Fitting a nanobody to the surface of a cupin protein

How does a binder grip a surface where oily side chains sit among charged groups and exposed backbone? Covering a nonpolar patch is generally favorable, but each polar group buried along with it gives up water and needs a new partner. That is the problem at this site on a quercetin dioxygenase-like cupin family protein from Sphingobacteriaceae. Nothing here is measured in a lab: structures and binding effects alike are computational predictions.

The target sequence: MKKITASKLSTIPAPEKYLNGKAWINNFSTGNTAGCDIASVMFEPGARTHWHKHPTVQILLAEKGCGYIQTRGVERELMQPGDMVVIYPGEEHWHGAVPDQLFAHLAIQLEKDEGIISEVTNEEYFAINS

The starting nanobody: QVQLVESGGGSVQAGGSLRLSCAASGYTVSSYVNGWFRQAPGKEREGVAALASGSGLAYYADSVKGRFTVSLDNAKNTVYLQMNSLKPEDTALYYCAAYDPRRPSPSKSSGYTYWGQGTQVTVSA

Modelled complex:
């Protein structure tokens, strides 16, 4: 058994190339111990990833606040604490915080490889022309 | 019982200004996403502007960017659209709309749950 104590993790800023706004990452996976990458991500209000995709399955588990998720060609959906989203390999998607609350989620994936596609515009974010 | 009532429409010459108002009841304007839409005769309704005041995020359509501004008056629970440098192409029926960003929306009306009845803006050459 290995316990990872959250209060001993170093919180790092998410790299700016992946998102609009600010987000903060705690990495729980330390390589081979879990067989996958596990991170907690906290988006500041209004912050969101770019459109991107992964080579392996990604699981998101909403923990705090309220967030958006959208797959290409599908309407934007809400994520609330306790919701789980499974993103299949190659699906173009984005996620992030709603405009007035932070959004925190756990991310689980076999590989930490993101294929960045494009920024999420405010038109897309606000769903104003859907 | 959410209600949105637009006012401030009218006729103006090109280059002029108008301020539209959207008096809201049944929700607090600062806690919702508030948007403005317009529909010209024979065209589809289009999003003009949106504001989430808690985060300061705003959207403006390219055709109005730099000329239109959305703002709030929390004391009056009212949303404004300041329209400057108006063009004949801005002639349309203008609607205010809103949604709670923290709640799922069952509607497909651009994700906006609540709508006003509209106010006419006519810009003459």
């Amino acid at each position: 058994m290995k316990k990872i104590t959250a209060s001993k993790l170093s919180t790092i800023p998410a790299p700016e190339k992946y998102l609009n706004g600010k987000a903060w990452i705690n990495n729980f996976s330390t390589g081979n111990t879990a067989g996958c990458d596990i991170a907690s991500v906290m988006f500041e209000p209004g912050a969101r990833t770019h459109w991107h995709k992964h080579p392996t399955v990604q699981i998101l588990l909403a923990e705090k606040g309220c967030g958006y998720i959208q797959t290409r060609g599908v309407e934007r959906e809400l994520m609330q604490p306790g919701d789980m989203v499974v993103i299949y390999p190659g699906e173009e998607h984005w996620h992030g915080a709603v405009p007035d609350q932070l959004f925190a989620h756990l991310a689980i994936q076999l590989e930490k490889d993101e294929g960045i596609i494009s920024e999420v515009t405010n038109e897309e974010y606000f769903a104003i022309n859907s | 019982q959410v209600q949105l009532v637009e006012s401030g429409g009218g006729s103006v010459q090109a280059g002029g200004s108008l301020r539209l108002s959207c008096a809201a009841s049944g929700y607090t304007v600062s806690s919702y996403v508030n948007g403005w839409f317009r529909q010209a005769p024979g065209k589809e309704r289009e999003g003009v502007a949106a504001l989430a005041s808690g985060s300061g995020l705003a959207y403006y359509a390219d055709s109005v960017k730099g000329r239109f501004t959305v703002s709030l008056d929390n004391a009056k629970n009212t949303v404004y659209l300041q329209m400057n440098s108006l063009k004949p192409e801005d002639t349309a029926l203008y609607y205010c709309a809103a949604y709670d960003p923290r709640r799922p929306s069952p509607s497909k009306s651009s994700g906006y749950t609540y709508w006003g009845q509209g106010t006419q803006v006519t810009v003459s050459a």

Numbering runs sequentially along each chain rather than following an antibody scheme. The nanobody gathers Val33, Ala50, Ala52, Leu57 and Tyr59 around the target's Phe126, while its Phe37, Tyr59 and Tyr112 cover the target's Ile128. Its third binding loop, CDR3, also reaches the target's Arg76, Leu78 and Asp100. Each candidate is made from the parent sequence, meaning the best design so far, and is compared with it.

Under R102K, the predicted affinity of this binder barely moves. In CDR3, lysine keeps arginine's salt bridge to the target's Asp100 and its contact with Gln101, and it also meets Cys66. Either positive side chain seems to serve, and the parent sequence stays as it is.

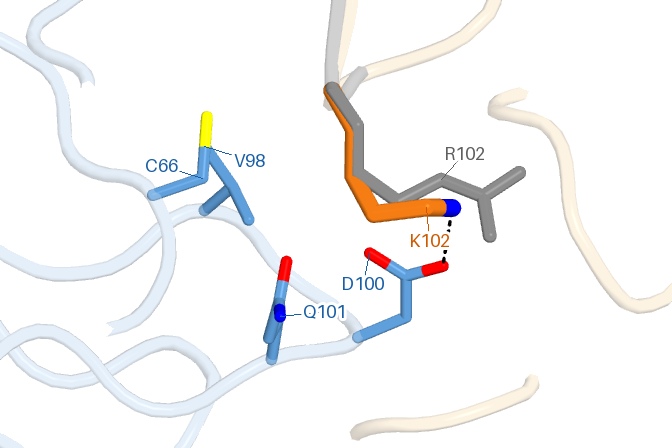
R102K is shown with the old side chain in gray, the new one in orange, and the target's Cys66, Val98, Asp100 and Gln101 in blue. Throughout, dashed lines are the polar contacts of just the one model drawn; a bond that most other predictions lack is treated as absent in the text.

From what the model says, A58T likely has little effect on binding. This residue in the second loop, CDR2, hydrogen bonds to the target's Asn122 through its backbone, which threonine can do just as alanine does. The mutation is not kept.

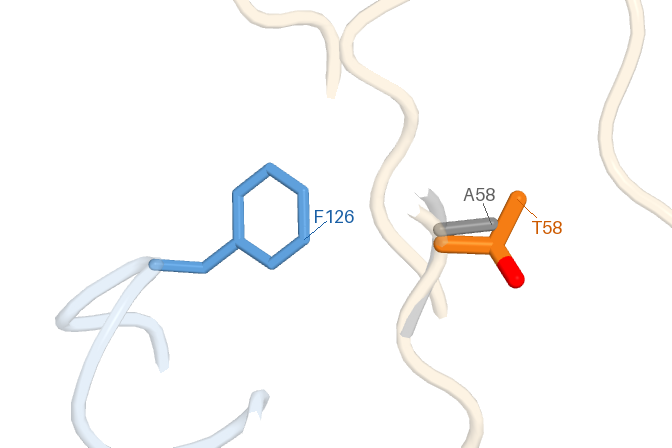
A58T is shown with the target's Phe126.

Taken on its own, L51S appears binding-neutral in the model and is set aside. Leucine and serine both only graze the target's Phe126 from this CDR2 position, which may be why such different side chains are interchangeable.

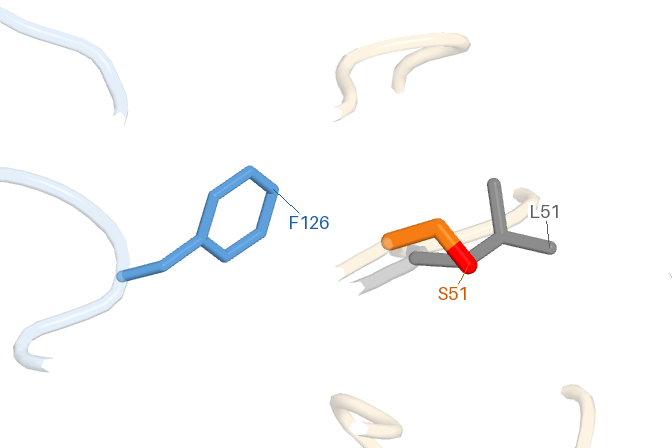
L51S appears beside the target's Phe126.

Under Y112W, predicted affinity moves upward. The CDR3 tyrosine lies against the target's Ile128 and hydrogen bonds to the backbone of Phe126. Tryptophan does both and adds a hydrogen bond to the backbone of the target's Ala127. A broad ring carrying a hydrogen bond donor plausibly suits this mix of oily surface and exposed backbone. Trp112 joins the parent sequence.

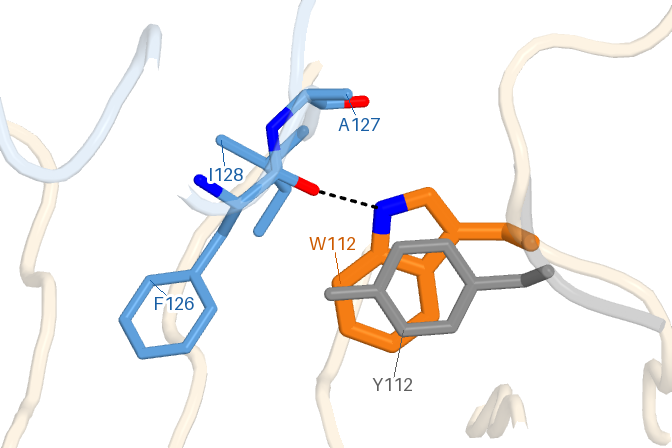
Y112W is shown with the target's Phe126, Ala127 and Ile128.

The model suggests that S31T, A58T and R102K together leave binding about the same. Position 31, in CDR1, only brushes the target's Asp100 either way, while the other two keep their bonds to the target's Asn122 and Asp100. A backbone hydrogen bond from the binder's Ser109 to the target's Glu75 disappears. None of the mutations is carried forward.

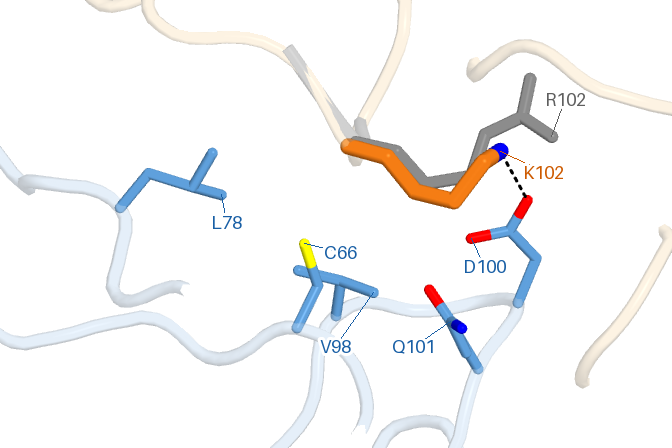
R102K is drawn among the target's Cys66, Leu78, Val98, Asp100 and Gln101.

Taken together, S31H, S107K and S110Q appear binding-neutral in the prediction. His31 stays marginal to the target's Asp100, and in CDR3, Lys107 loses serine's faint touch on the target's Glu75. Gln110 settles against the target's Glu75 and Ser130, but the binder's Ser109 again loses its hydrogen bond. These small changes may cancel, and the parent sequence stands.

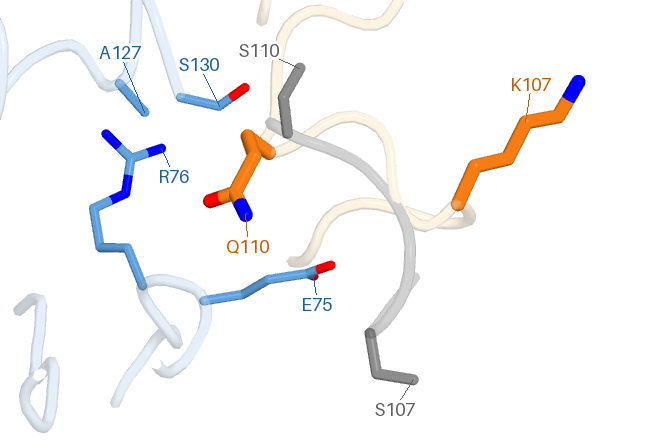
S110Q and S107K are shown with the target's Glu75, Arg76, Ala127 and Ser130.

Under A50L, Y59F and Y99I, predicted affinity falls sharply, and the candidate is dropped. In the parent sequence, Ala50 touches the target's Phe126, Tyr59 spans its Asn122, Glu123, Phe126 and Ile128, and Tyr99 hydrogen bonds to its Arg76. The mutant cannot be placed reliably on the target, so there are no new contacts to read. Crowding at position 50 and the loss of tyrosine hydroxyls are possible causes, but they cannot be separated.

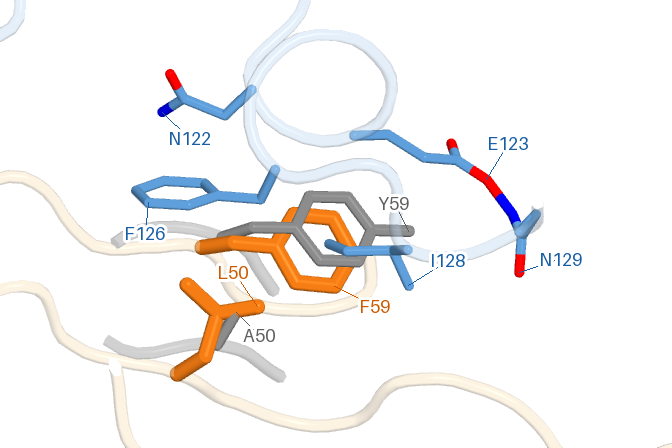
Y59F and A50L appear with the target's Asn122, Glu123, Phe126, Ile128 and Asn129.

According to the model, R102K alone, now on the parent sequence carrying Trp112, likely makes little difference to binding. The salt bridge to the target's Asp100 survives and lysine meets its Cys66 and Gln101, while the binder's Ser109 loses its bond to the target's Glu75. Arginine stays.

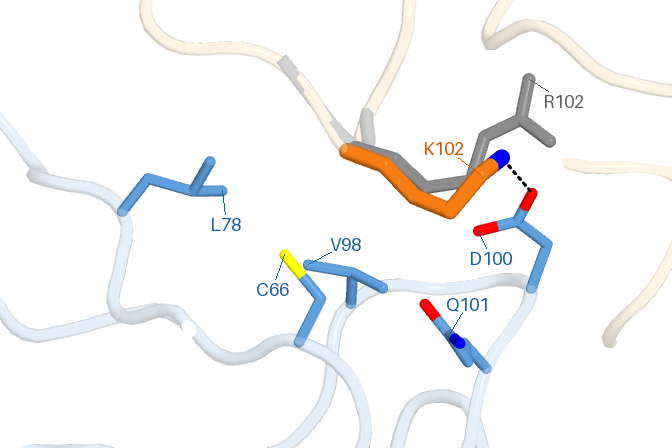
R102K is shown near the target's Cys66, Asp100 and Gln101.

As a set, G54V, R102K and P104L appear to favor binding in the model. In CDR2, Val54 rests against the target's Asp100, where glycine has no lasting contact. In CDR3, Pro104 reaches only the target's Leu78, whereas leucine also covers Tyr68, Arg76 and Glu77. Lys102 keeps the salt bridge. Elsewhere, the binder's Ser55 gains contact with the target's Pro45 and a backbone hydrogen bond with its Pro99, and the binder's Tyr59 bonds to the target's Asn129.

Since R102K alone is neutral, the added nonpolar surface at positions 54 and 104 is a reasonable explanation, though neither mutation can be credited individually. All three enter the parent sequence.

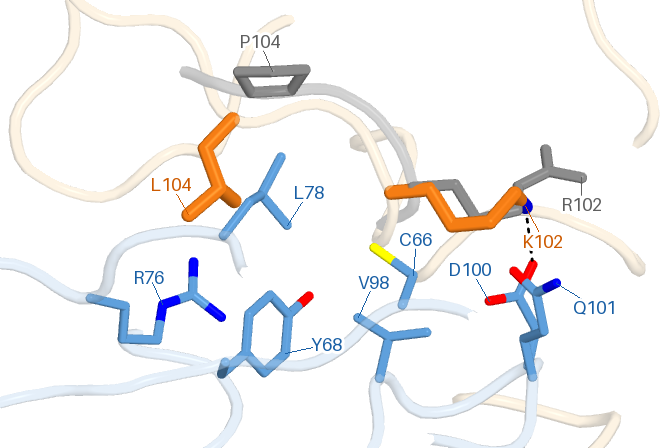
R102K and P104L are shown with the target's Cys66, Tyr68, Arg76, Leu78 and Asp100.

Under L57S, computed affinity moves downward. The CDR2 leucine lies across the target's Gly46, Tyr125 and Phe126, but serine reaches only Phe126. A short polar side chain probably leaves this aromatic patch poorly covered, and leucine is retained.

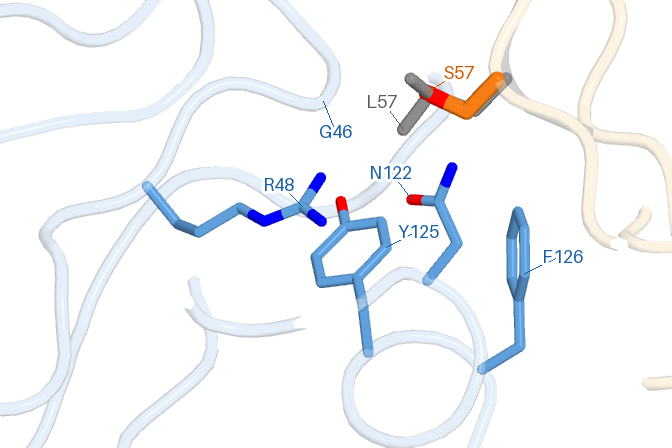
L57S is drawn with the target's Gly46, Arg48, Asn122, Tyr125 and Phe126.

From what the model says, combining A58T, S110R and G111T likely leaves binding much as it is. Thr58 keeps its backbone bond, Arg110 finds no steady partner, and Thr111 meets the target's Ala127. The binder's Tyr99 gains a hydrogen bond to the backbone of the target's Phe126, but the bonds to the target's Asn129 and Leu104's contact with its Tyr68 are lost. This looks like an even trade, and it is not adopted.

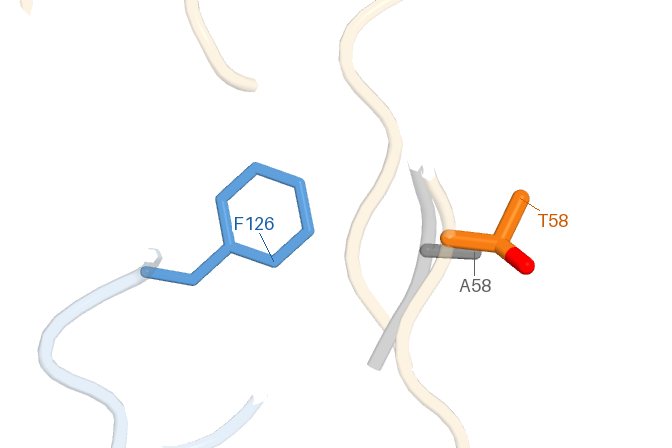
A58T appears alongside the target's Phe126.

Taken together, L57F, Y59Q and G111R appear to disfavor binding strongly in the prediction. Phe57 loses leucine's contact with the target's Tyr125, and Gln59 swaps a hydrogen bond to the target's Asn129 for one to the backbone of Glu123. Arg111 reaches the target's Ala127 and Tyr125 backbone, but brings positive charge close to its Arg76. The binder's Tyr99 loses its bond to that arginine, and Trp112 comes off the target's Ile128. Repulsion and disturbed packing may both contribute, and the candidate is discarded.

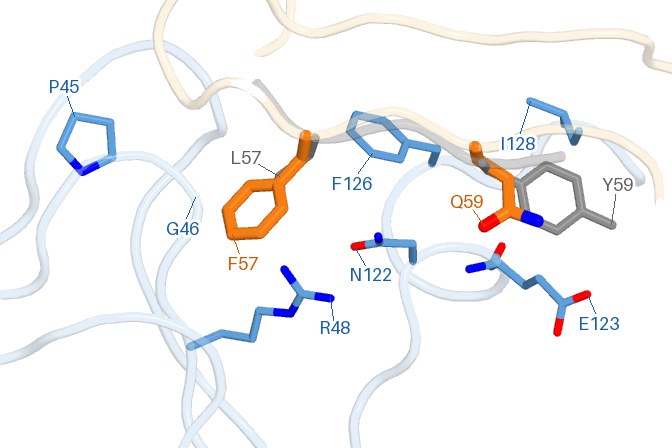
Y59Q and L57F are shown with the target's Gly46, Asn122, Glu123, Phe126 and Ile128.

Under S31T, expected affinity holds about level. Threonine, like serine, only skims the target's Asp100. The binder's Tyr99 picks up a bond to the backbone of the target's Phe126 without evident benefit, and the parent sequence is unchanged.

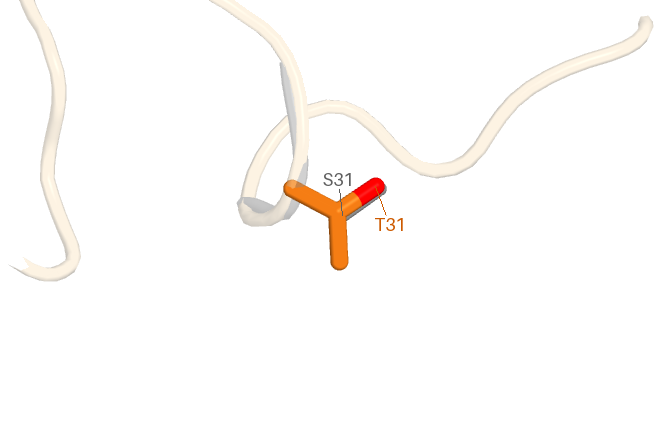
S31T is shown with no target residue close enough to be drawn.

The model says Y59I likely diminishes binding by a large margin. Isoleucine still touches the target's Asn122, Glu123, Phe126 and Ile128, but lacks the hydrogen bond to Asn129. That bond also vanishes in an earlier neutral candidate, so the contacts alone do not explain the drop. Tyrosine's flat ring may fit this surface in a way that a shorter, branched side chain cannot. Tyr59 stays.

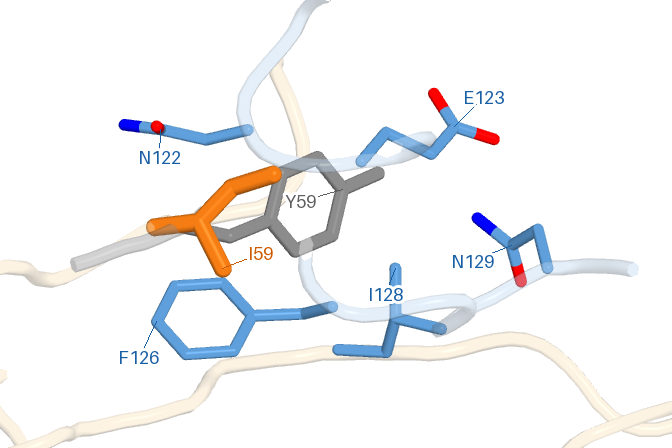
Y59I is drawn among the target's Asn122, Glu123, Phe126, Ile128 and Asn129.

Taken on its own in the current parent sequence, A58T appears binding-neutral in the model. The backbone bond to the target's Asn122 persists, and the larger side chain adds no contact. Alanine remains.

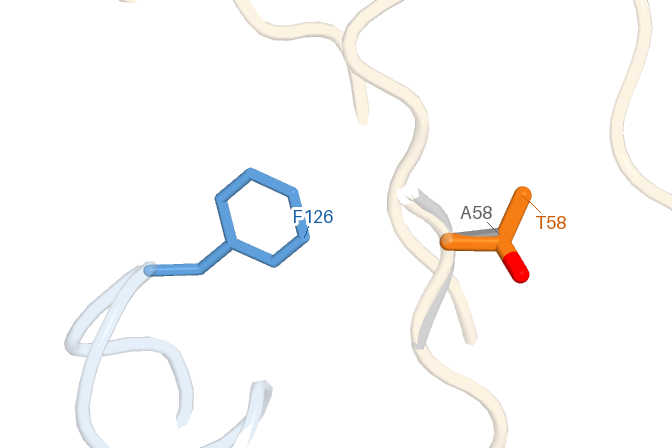
A58T is drawn with the target's Phe126.

Under P101I, K102H and L104W, predicted affinity drops steeply. Ile101 trades contact with the target's Pro99 for Val98 and loses a backbone hydrogen bond to its Tyr68. His102, likely uncharged, gains a backbone bond to the target's Gln80 but replaces the Asp100 salt bridge with a hydrogen bond. Trp104 merely grazes the target's Leu78, giving up leucine's broad contact. The binder's Ser55 and Tyr59 lose hydrogen bonds too. CDR3 seems to fit less well overall, though no single mutation can be blamed, and none is kept.

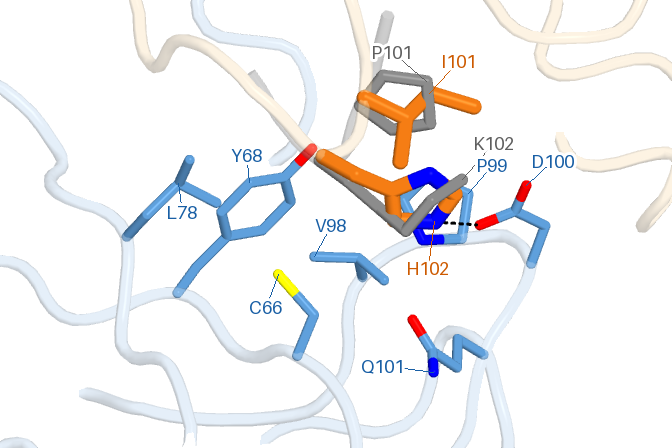
K102H and P101I are shown with the target's Cys66, Tyr68, Val98, Pro99 and Asp100.

By the model's account, R103K likely has little effect on binding. Either side chain at this CDR3 position makes only glancing contact with the target's Leu78, and the charge is conserved. The parent sequence keeps arginine.

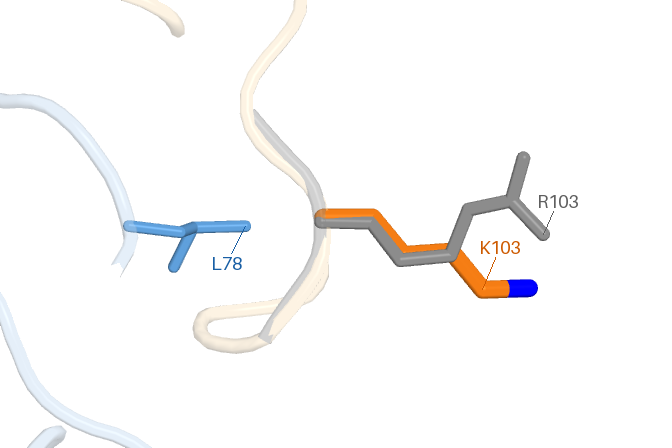
R103K appears beside the target's Leu78.

The best design overall carries G54V, R102K, P104L and Y112W. It is predicted to bind better than the starting nanobody, and its interface is modelled with confidence.

Its sequence: QVQLVESGGGSVQAGGSLRLSCAASGYTVSSYVNGWFRQAPGKEREGVAALASVSGLAYYADSVKGRFTVSLDNAKNTVYLQMNSLKPEDTALYYCAAYDPKRLSPSKSSGWTYWGQGTQVTVSA

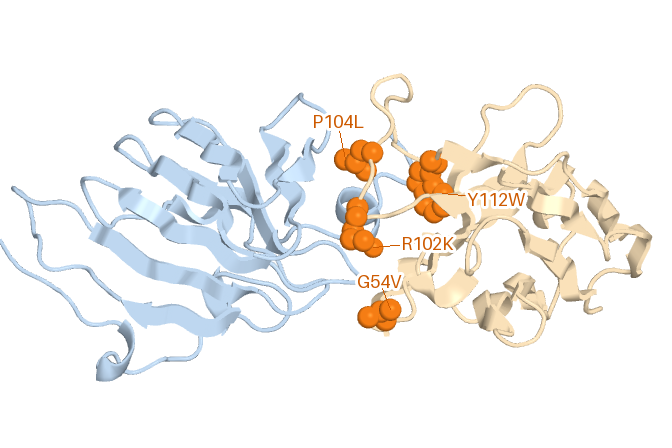
The whole final complex is shown with the target in pale blue, the binder in pale orange, and the side chains that differ from the start as orange spheres.

The predictions favor a binder that covers the target's Tyr125, Phe126 and Ile128 with well-fitted nonpolar surface while offering hydrogen bonds to the nearby backbone. That means leucine at binder position 57, tyrosine at 59 and tryptophan at 112. Across the rest of the site, they favor keeping arginine or lysine at 102 opposite the target's Asp100, and Tyr99 against its Arg76, along with Val54, Pro101 and Leu104. The case for needing these residues rests on combined mutations, so it is less certain.

The substitutions tried at binder positions 31, 51, 58, 103, 107 and 110 offer little predicted gain. The clearest things to avoid are a small polar residue at 57 and the loss of the tyrosine at 59. More tentatively, the predictions also argue against extra bulk at 50, a very large ring at 104, and a positive charge at 111 beside the target's Arg76.